# Side-chain changes in a minibinder against rubrerythrin

A lysine near the end of a helix stands out at this site on rubrerythrin from the PVC group, offering a binder a positive charge, a long aliphatic stem and an accessible backbone. A short loop connects its helix to a second one that mixes leucines with polar residues. The starting design was a 63-residue minibinder that met this surface with two helices.

Target sequence: MATNHDMINELRKSYAMELETVENYLANSIDLDGVRAEEIKKALLRDIEEELGHARKLGNLIKVLEGRVPGSLDLARGQRYLQPPDDSTDLIAVIRGVIRAEEEAIDQYKKLIKMRDPVDLVTQDLILEITGEEQAHRRQFIGFLYEYERGEAKRLTAAAA

Starting binder: SEREELRDILDDHLIDQLNQALADYKAVRRAGRVSPAEAEAQNQRAVARIMANFRKIERDLFG

Backbone model:
């Protein structure tokens, strides 16, 4: 049987992940250079607001379950794929990093969904809402990836002609 | 992989069913024909059924 302790531990991981995502989205939104960076920076800044909202709701749920919300020294770090690339014009690296981070977030929320027995409706509503928002973010960045890669292919084809 | 693609399909189906159960709960609450406690109990039974079926299918497919 999953206990409140087990649920609190996974919620703390999700809380840490959301805050690390905020930090890395902010860093990338500042560090990106280039003519095509505007839309990616705009999307990152909008997503920061949603990820902060997720962290707040997860922290509140941790408190409801009588857990301890972690301070910065207790926040796990693991988003190697989401670090700003050495080449600040490498938009594809940033887009792929975001997609990877969204996939990891979705996997974590699917884990939370699978841990629950019949559980209070606040938890049910929150985790399903966050999962849907992460899926939408992932899909948006997949769309950016398609467009950017198609644009690169057109440039390379035109140059060869 | 095919195995991970099948896992994703099963997981997405689970999420769809749980979202439907939540929507049904909200509709029952909005209608006001039963107490909030009864609406919650109906949701708990629906979710339990969904999870039991998911775990059975998961075991059958992946061991």
């Amino acid at each position: 049987m999953a206990t409140n302790h087990d649920m609190i531990n996974e919620l703390r991981k999700s809380y840490a992940m959301e805050l690390e995502t905020v930090e890395n989205y902010l860093a990338n939104s500042i560090d990106l250079d280039g003519v095509r960076a505007e839309e990616i920076k705009k999307a990152l800044l909008r997503d920061i607001e949603e990820e902060l909202g997720h962290a707040r709701k997860l922290g509140n749920l941790i408190k409801v379950l009588e857990g301890r919300v972690p301070g910065s020294l207790d926040l796990a770090r693991g988003q190697r794929y989401l670090q700003p690339p050495d080449d600040s014009t490498d938009l594809i690296a940033v887009i792929r990093g975001v997609i990877r981070a969204e996939e990891e977030a979705i996997d974590q929320y699917k884990k939370l969904i699978k841990m629950r027995d019949p559980v209070d409706l606040v938890t049910q509503d929150l985790i399903l809402e966050i999962t849907g928002e992460e899926q939408a973010h992932r899909r948006q960045f997949i769309g950016f990836l398609y467009e950017y890669e198609r644009g690169e292919a057109k440039r390379l084809t035109a140059a060869a002609a | 992989s095919e195995r991970e693609e099948l896992r994703d399909i099963l997981d997405d189906h689970l999420i769809d069913q749980l979202n439907q159960a939540l929507a049904d709960y909200k509709a029952v609450r909005r209608a006001g024909r039963v107490s909030p406690a009864e609406a919650e109990a109906q949701n708990q039974r629906a979710v339990a059924r969904i999870m039991a079926n998911f775990r059975k299918i998961e075991r059958d497919l992946f061991g």

All structures and effects on binding described here were predicted by computation, and none was measured. Residues numbered above 100 belong to the target, including that lysine, Lys114; lower numbers belong to the binder. Each trial altered the template, meaning the best design up to that point.

## Trial 1: Leu18→Ile, Leu22→Tyr, Val47→His

In the starting binder, Leu18 lay against target Leu128, Leu22 met Asp125, and Val47 grazed Gln124. Changing all three was predicted to impair binding severely. No reliable bound arrangement emerged, so contacts could not explain the loss.

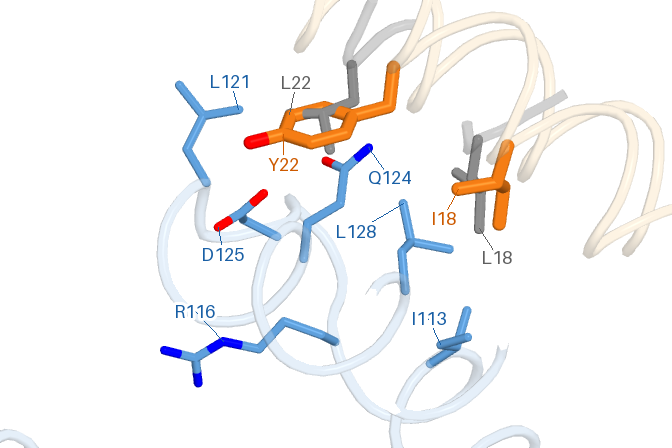
Leu22→Tyr and Leu18→Ile near target Gln124, Asp125 and Leu128, with old side chains gray, new ones orange and target residues blue. Here and below, any dashes link polar atoms that lie close in one sampled model; the discussion ignores those that don't recur across predictions.

## Trial 2: Asn19→Met, Met51→Tyr, Arg55→Glu

Asn19 had brushed Leu128, Met51 had just reached Ile113 and Lys114, and Arg55 had hydrogen-bonded to the Lys114 backbone. The modelled interface deteriorated. Met19 contacted Leu128 and Thr131, Tyr51 hydrogen-bonded to Gln124 and the Ile113 backbone, and Glu55 paired with Arg116. Losing the Arg55 bond and the contact between binder Tyr25 and Leu121 may have outweighed these gains.

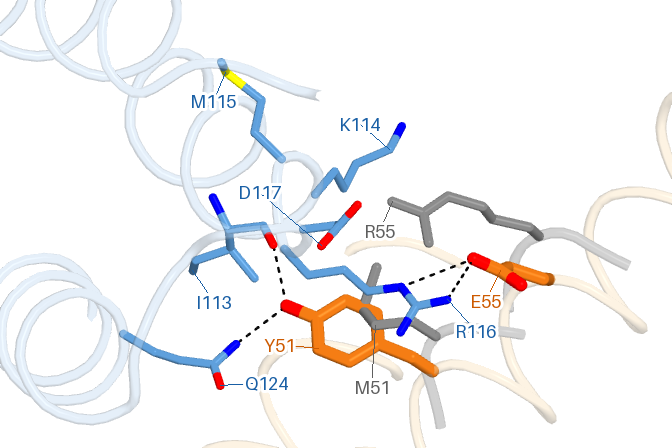
Met51→Tyr and Arg55→Glu with target Ile113, Lys114, Arg116 and Gln124.

## Trial 3: Asp11→Glu, Leu14→Tyr, Glu40→Asp

Asp11 had touched Lys110 and formed a salt bridge with Lys114, Leu14 had skimmed Ile113 and Lys114, and Glu40 had rested on Leu121. Predicted binding fell sharply, and the binder could not be placed with confidence. Charge was conserved, which suggested a problem of side-chain length or bulk.

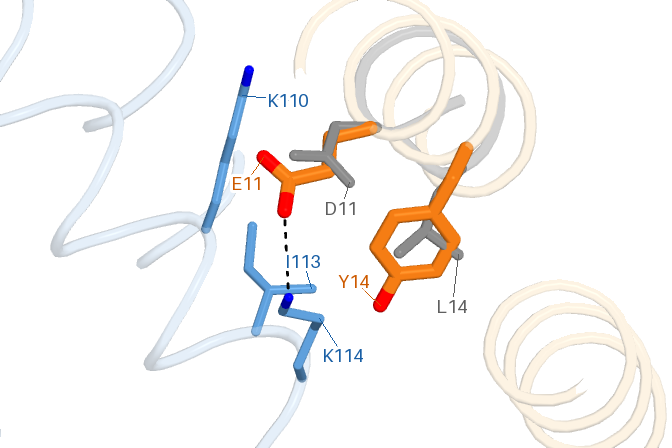
Asp11→Glu and Leu14→Tyr with target Lys110, Ile113 and Lys114.

## Trial 4: Leu14→Phe, Leu18→Val, Tyr25→Gln

Leu14 had made only marginal contact, whereas Leu18 and Tyr25 had covered target Leu128 and Leu121, respectively. The modelled interface deteriorated greatly, leaving no dependable complex. Reduced nonpolar cover for the two leucines was one possible cause.

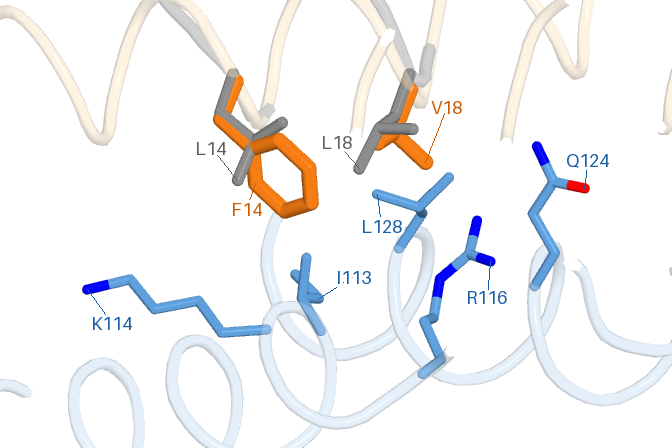
Leu18→Val and Leu14→Phe, laid onto the template's pose, near target Ile113, Lys114 and Leu128.

## Trial 5: Tyr25→Leu, Phe54→Trp

Tyr25 had leaned on Leu121, and Phe54 on Lys114. These changes were predicted to impair binding heavily, and the binder's position became uncertain. One or both original rings may have supplied a shape that hydrophobicity alone could not replace.

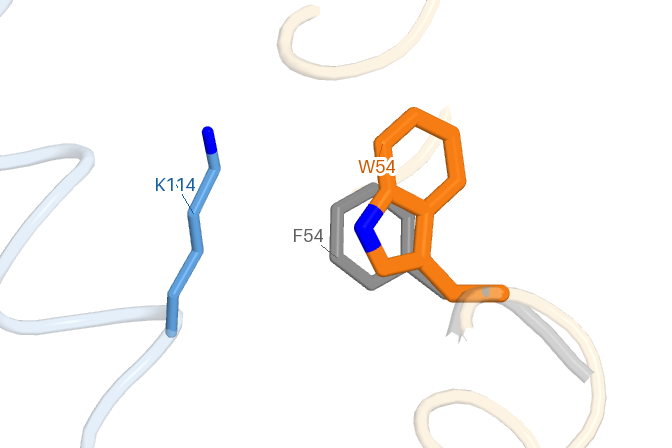
Phe54→Trp, laid onto the template's pose, beside target Lys114.

## Trial 6: Arg7→Lys, Leu22→Val

Arg7 had sat near the like-charged Lys114, and Leu22 against Asp125. Predicted binding was essentially unchanged, and the starting design remained the template. Lys7 only grazed Lys114, while Val22 lightly touched Gln124, Asp125 and Leu128. Either both changes mattered little, or eased repulsion offset looser packing.

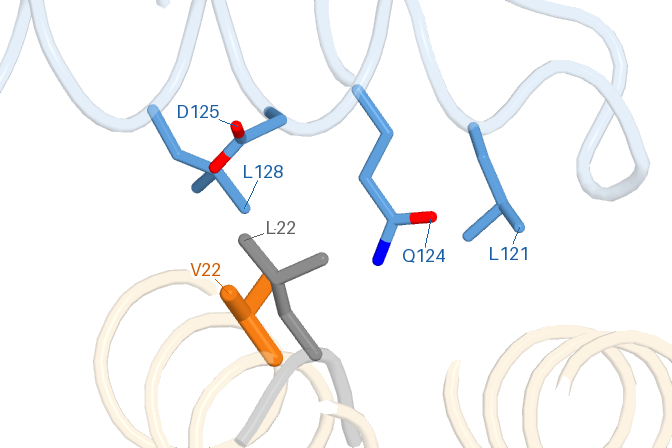
Leu22→Val with target Leu121, Gln124, Asp125 and Leu128.

## Trial 7: Arg7→Gln, Leu18→Ile, Met51→Tyr

Arg7 had faced the charge of Lys114, Leu18 had contacted Leu128, and Met51 had scarcely reached Ile113 and Lys114. The combination was predicted to improve binding and became the template.

Tyr51 hydrogen-bonded to the Ile113 backbone and lay along loop residues Asp117, Pro118 and Val119. Ile18 met Val119 and Gln124, and neutral Gln7 removed a likely repulsion, although Arg55 lost its backbone bond. Tyrosine plausibly suited the loop by pairing a broad ring with a polar tip. However, Ile18 and Tyr51 had each appeared in an unfavorable combination, so any benefit apparently depended on the accompanying changes.

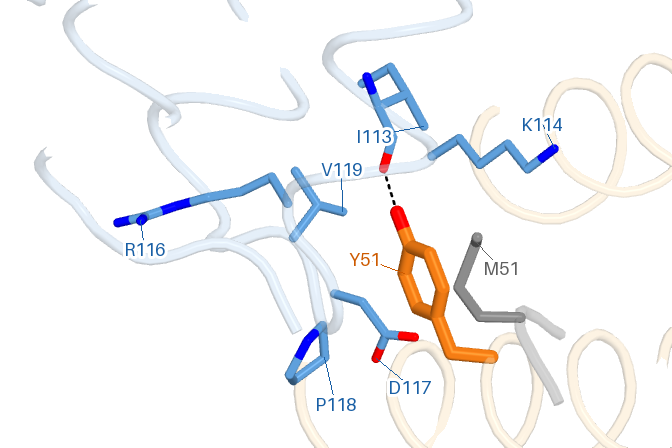
Met51→Tyr with target Ile113, Asp117, Pro118 and Val119.

## Trial 8: Ile18→Leu, Val47→Ser, Tyr51→Phe

All three template residues had touched Val119 in the loop, and Tyr51 had also bonded to the Ile113 backbone. The modelled interface deteriorated. Leu18 returned to Leu128, Ser47 merely brushed Gln124, and Phe51 touched Ile113 without the hydroxyl needed for a hydrogen bond. A weaker hold on the loop probably contributed, although no single change could be blamed.

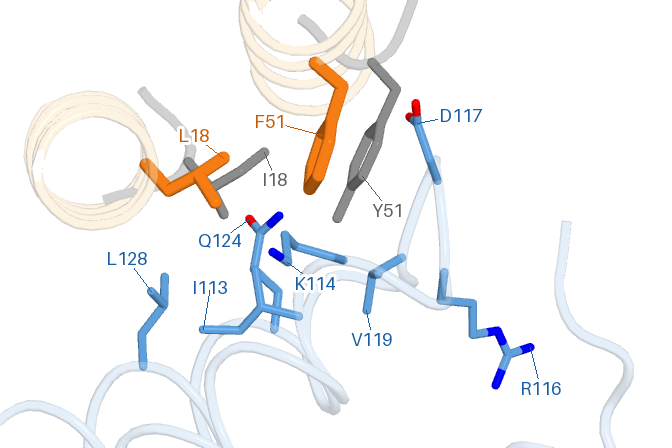
Tyr51→Phe and Ile18→Leu with target Ile113, Val119, Gln124 and Leu128.

## Trial 9: Glu2→Leu, Gln44→Arg

Neither Glu2 nor Gln44 had contacted the target consistently. Replacing them was predicted to impair binding greatly. Arg44 reached Val119, while Ile18 lost that residue and both Leu22 and Asn43 lost Gln124. The long arginine may have disturbed the neighboring contacts.

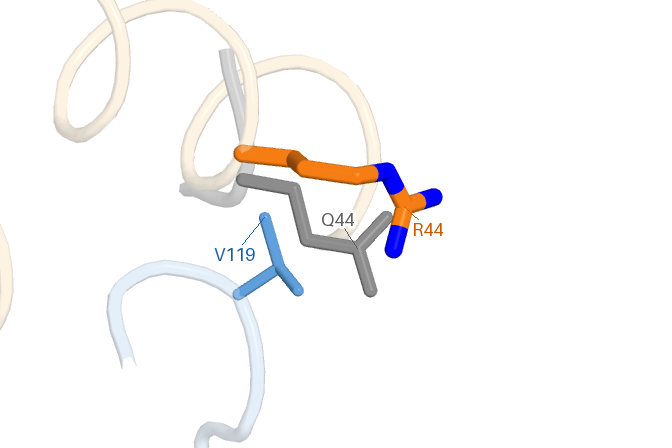
Gln44→Arg beside target Val119.

## Trial 10: Ile15→Tyr, Lys26→Trp, Tyr51→Met

Ile15 had contacted Lys110 and Ile113, Lys26 had formed a salt bridge with Asp125, and Tyr51 had spanned Ile113 and the loop. A large deterioration of the modelled interface followed. Tyr15 reached Lys110, Leu128, Thr131 and Gln135, but Trp26 hardly met Asp125 and Met51 settled on Lys114. The added bulk seemingly could not replace the salt bridge and backbone hydrogen bond.

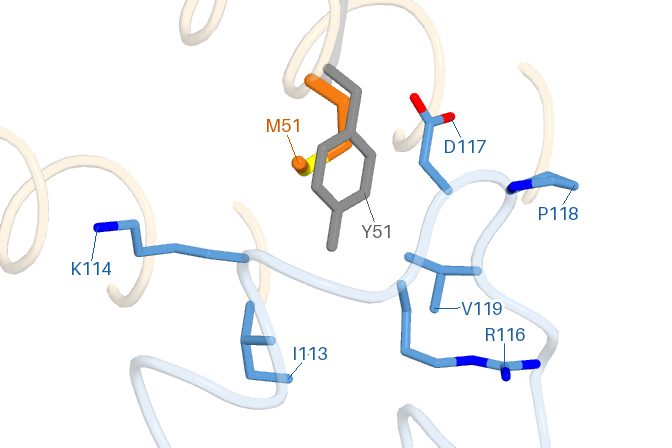
Tyr51→Met with target Ile113, Lys114 and the loop from Arg116 to Val119.

## Trial 11: Asn43→His, Val47→Ser

Asn43 had hydrogen-bonded to Gln124, and Val47 had rested against Pro118 and Val119. The modelled interface improved, and both changes were carried into the new template.

His43 kept the Gln124 bond while setting its ring against Leu121. Ser47 stayed on Pro118 and also bonded to Gln124, whose amide can both donate and accept hydrogen bonds. Binder Ile15 and Ile18 gained contact with Leu128 while leaving Ile113 and Val119, respectively. Better pairing of Gln124 was a likely benefit. Ser47 had not made this bond in trial 8, so it may have needed these neighbors to position it.

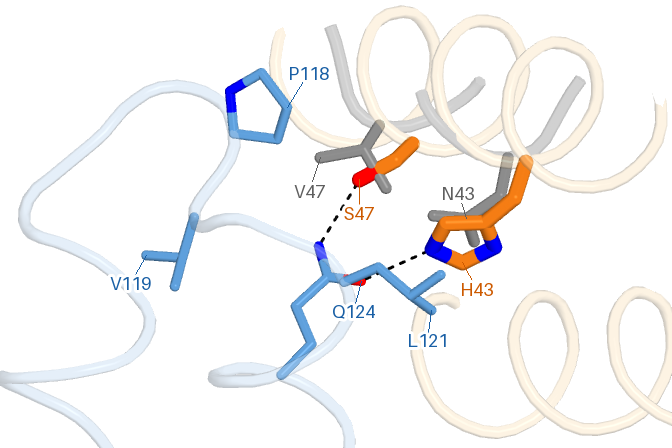
Val47→Ser and Asn43→His with target Pro118, Val119, Leu121 and Gln124.

## Trial 12: His43→Trp, Phe54→Asp

His43 had engaged Leu121 and Gln124, and Phe54 had flanked Lys114. The pair was predicted to impair binding severely. Trp43 spread over Val119, Asp120 and Leu121 without bonding to Gln124, and Asp54 only skimmed Lys114. Ile18 and Leu22 also lost Gln124. The larger ring may have displaced the binder, while the acid made no salt bridge to compensate for the missing phenyl ring.

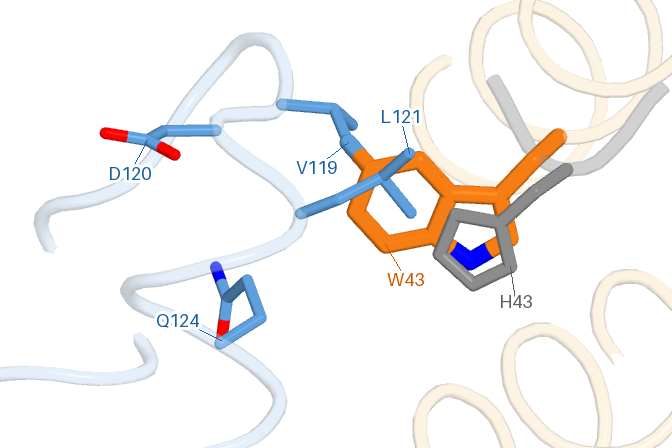
His43→Trp with target Val119, Asp120, Leu121 and Gln124.

## Trial 13: Ser47→Ile, Glu58→Gln

Ser47 had touched Pro118 and bonded to Gln124, whereas Glu58 had no persistent partner. The modelled interface deteriorated sharply, with no trustworthy placement to inspect. Isoleucine lacks the hydroxyl and is larger than the valine accommodated earlier, so crowding was possible.

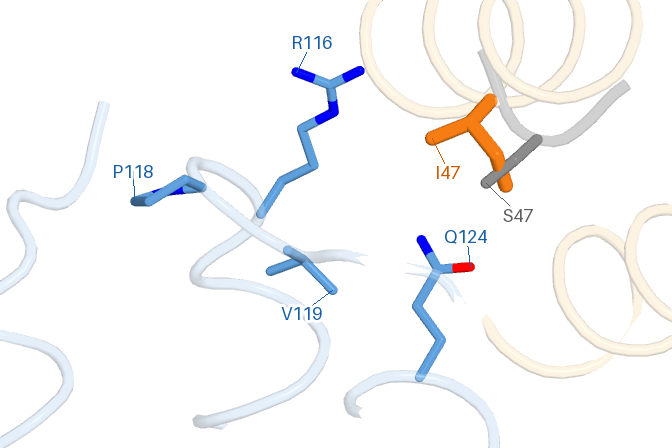
Ser47→Ile with target Arg116, Pro118, Val119 and Gln124.

## Trial 14: Ile18→Leu, Arg55→Phe

Ile18 had contacted Gln124 and Leu128. In this template, Arg55 had bonded to the Lys114 backbone and formed a salt bridge with Asp117. Predicted binding was greatly impaired. Leu18 retained only Leu128, and Phe55 scarcely met Lys114. Losing arginine's polar links and the packing around Gln124 probably outweighed a new salt bridge between Glu58 and Lys114.

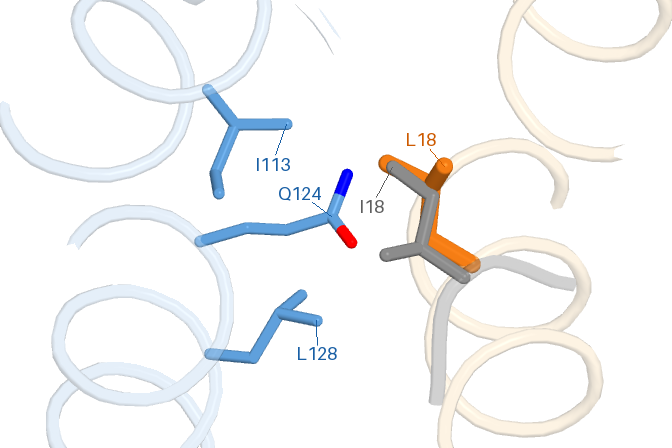
Ile18→Leu with target Ile113, Gln124 and Leu128.

## Trial 15: Asp11→Gly, Glu58→Gln

Asp11 had lain against Lys110 and Lys114, pairing with the latter's charge, while Glu58 had no stable contact. The modelled interface deteriorated greatly. The binder adopted a different pose, with Gly11 grazing Ile113 and Lys114 and Gln58 bonding to Arg116 and Gln124. Glycine may have both removed an electrostatic anchor and loosened the helix.

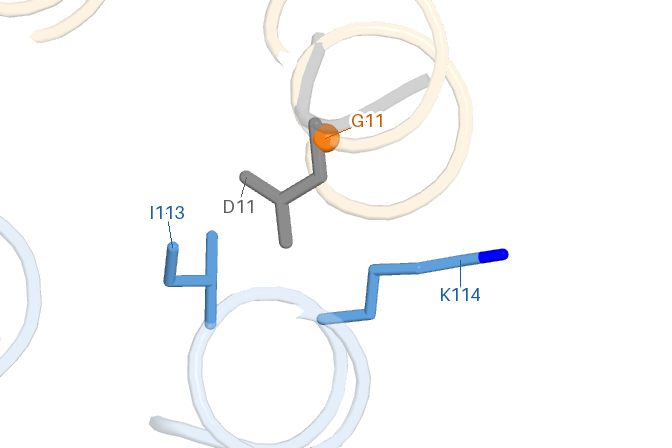
Asp11→Gly near target Ile113 and Lys114, with the old binder laid onto the new pose.

## Trial 16: Asp11→Trp, Asp12→Trp, Leu22→Arg

Asp11 and Asp12 had formed salt bridges with Lys114 and Lys110, respectively, and Leu22 had met Gln124 and Asp125. The changes were predicted to impair binding heavily, and no convincing complex resulted. Exchanging both acids for bulky rings probably spoiled the charge match with the lysines.

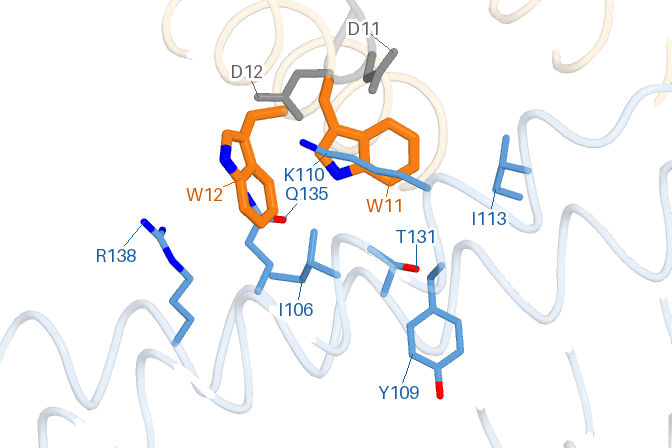
Asp11→Trp and Asp12→Trp with target Tyr109, Lys110, Ile113 and Gln135.

## Trial 17: Ile15→Leu, Ala48→Asp

Ile15 had spanned Lys110 and Leu128, and Ala48 had lightly touched Pro118. Predicted binding dropped steeply. Leu15 kept only Leu128, while Asp48 placed a negative charge near Asp117. Repulsion may have unsettled the loop contacts, since Tyr51 lost Asp117 and Ser47 lost its Gln124 bond.

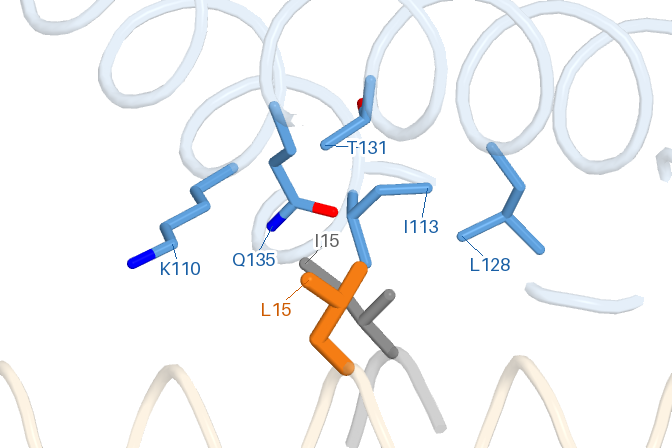
Ile15→Leu with target Lys110, Ile113 and Leu128.

## Trial 18: Leu14→Lys, Phe54→Gln

Leu14 had brushed Ile113 and Lys114, and Phe54 had lain against Lys114. The modelled interface deteriorated severely. Lys14 bonded to the Met115 backbone, but Gln54 made no lasting contact, and Ile15 and Asn19 left Leu128. Two polar replacements may have disrupted the nonpolar surface beside Lys114.

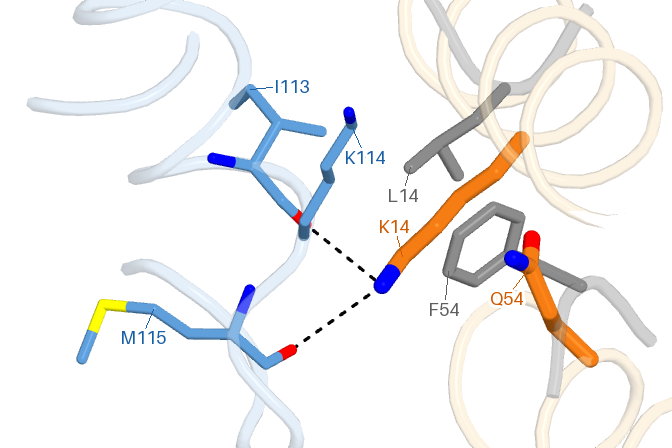
Leu14→Lys and Phe54→Gln with target Ile113, Lys114 and Met115.

## Trial 19: Ile15→Val, His43→Arg

Ile15 had contacted Lys110 and Leu128, and His43 had engaged Leu121 and Gln124. A large impairment of binding was predicted. Arg43 preserved both interactions and added a bond to the Pro118 backbone, but Val15 only grazed its neighbors and Arg55 no longer rested against Asp117. Valine's shorter reach was a plausible cause, although a cost from arginine could not be excluded.

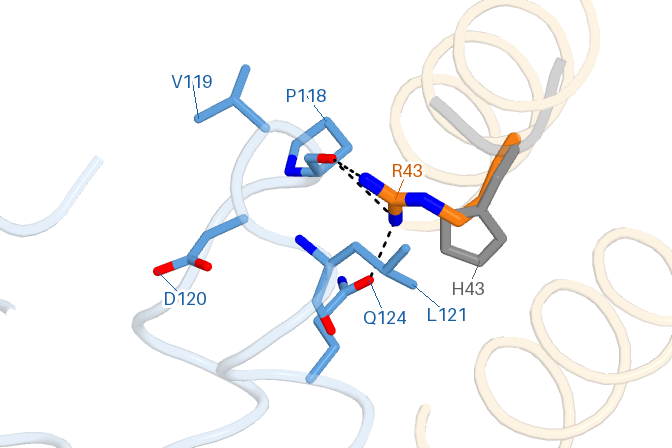
His43→Arg with target Pro118, Leu121 and Gln124.

## The final design and the site's preferences

The best design was the template from trial 11, carrying Arg7→Gln, Leu18→Ile, Asn43→His, Val47→Ser and Met51→Tyr. Together, these changes were predicted to improve binding greatly over the start.

Final binder: SEREELQDILDDHLIDQINQALADYKAVRRAGRVSPAEAEAQHQRASARIYANFRKIERDLFG

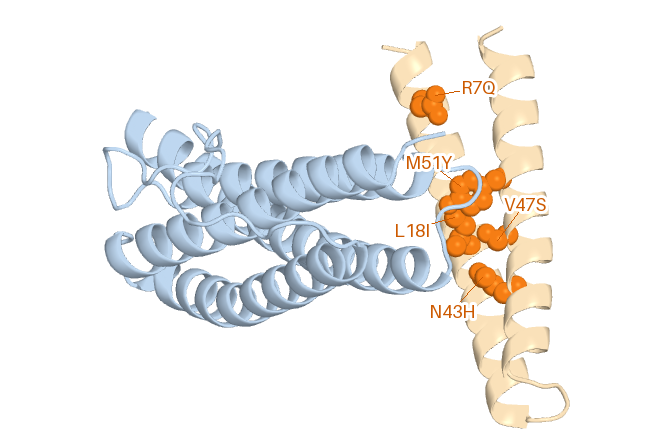
The final complex, with the target pale blue, the binder pale orange and side chains that differ from the start as orange spheres.

Because every trial combined changes, preferences at single positions remained inferences. On the binder's first helix, the predictions favored aspartates at 11 and 12 facing target Lys114 and Lys110, and lysine at 26 facing Asp125. They also favored isoleucines at 15 and 18 against Leu128, and tyrosine at 25 against Leu121. Position 7 accepted a neutral residue, and position 22 tolerated valine in place of leucine in the starting design.

On the second helix, they favored histidine at 43 and a small serine at 47 as hydrogen-bond partners for Gln124. Tyrosine at 51 linked the Ile113 backbone to the loop, phenylalanine at 54 covered Lys114, and arginine at 55 joined the Lys114 backbone to Asp117.

The predictions disfavored combinations that removed these salt bridges, replaced Ile15, Tyr51 or Phe54, enlarged position 47 beyond valine, or put an acid at 48 beside Asp117. Larger side chains often gained contacts while the modelled interface deteriorated, so extra bulk was best avoided wherever it cost the binder its hold on Lys114, the loop or Gln124.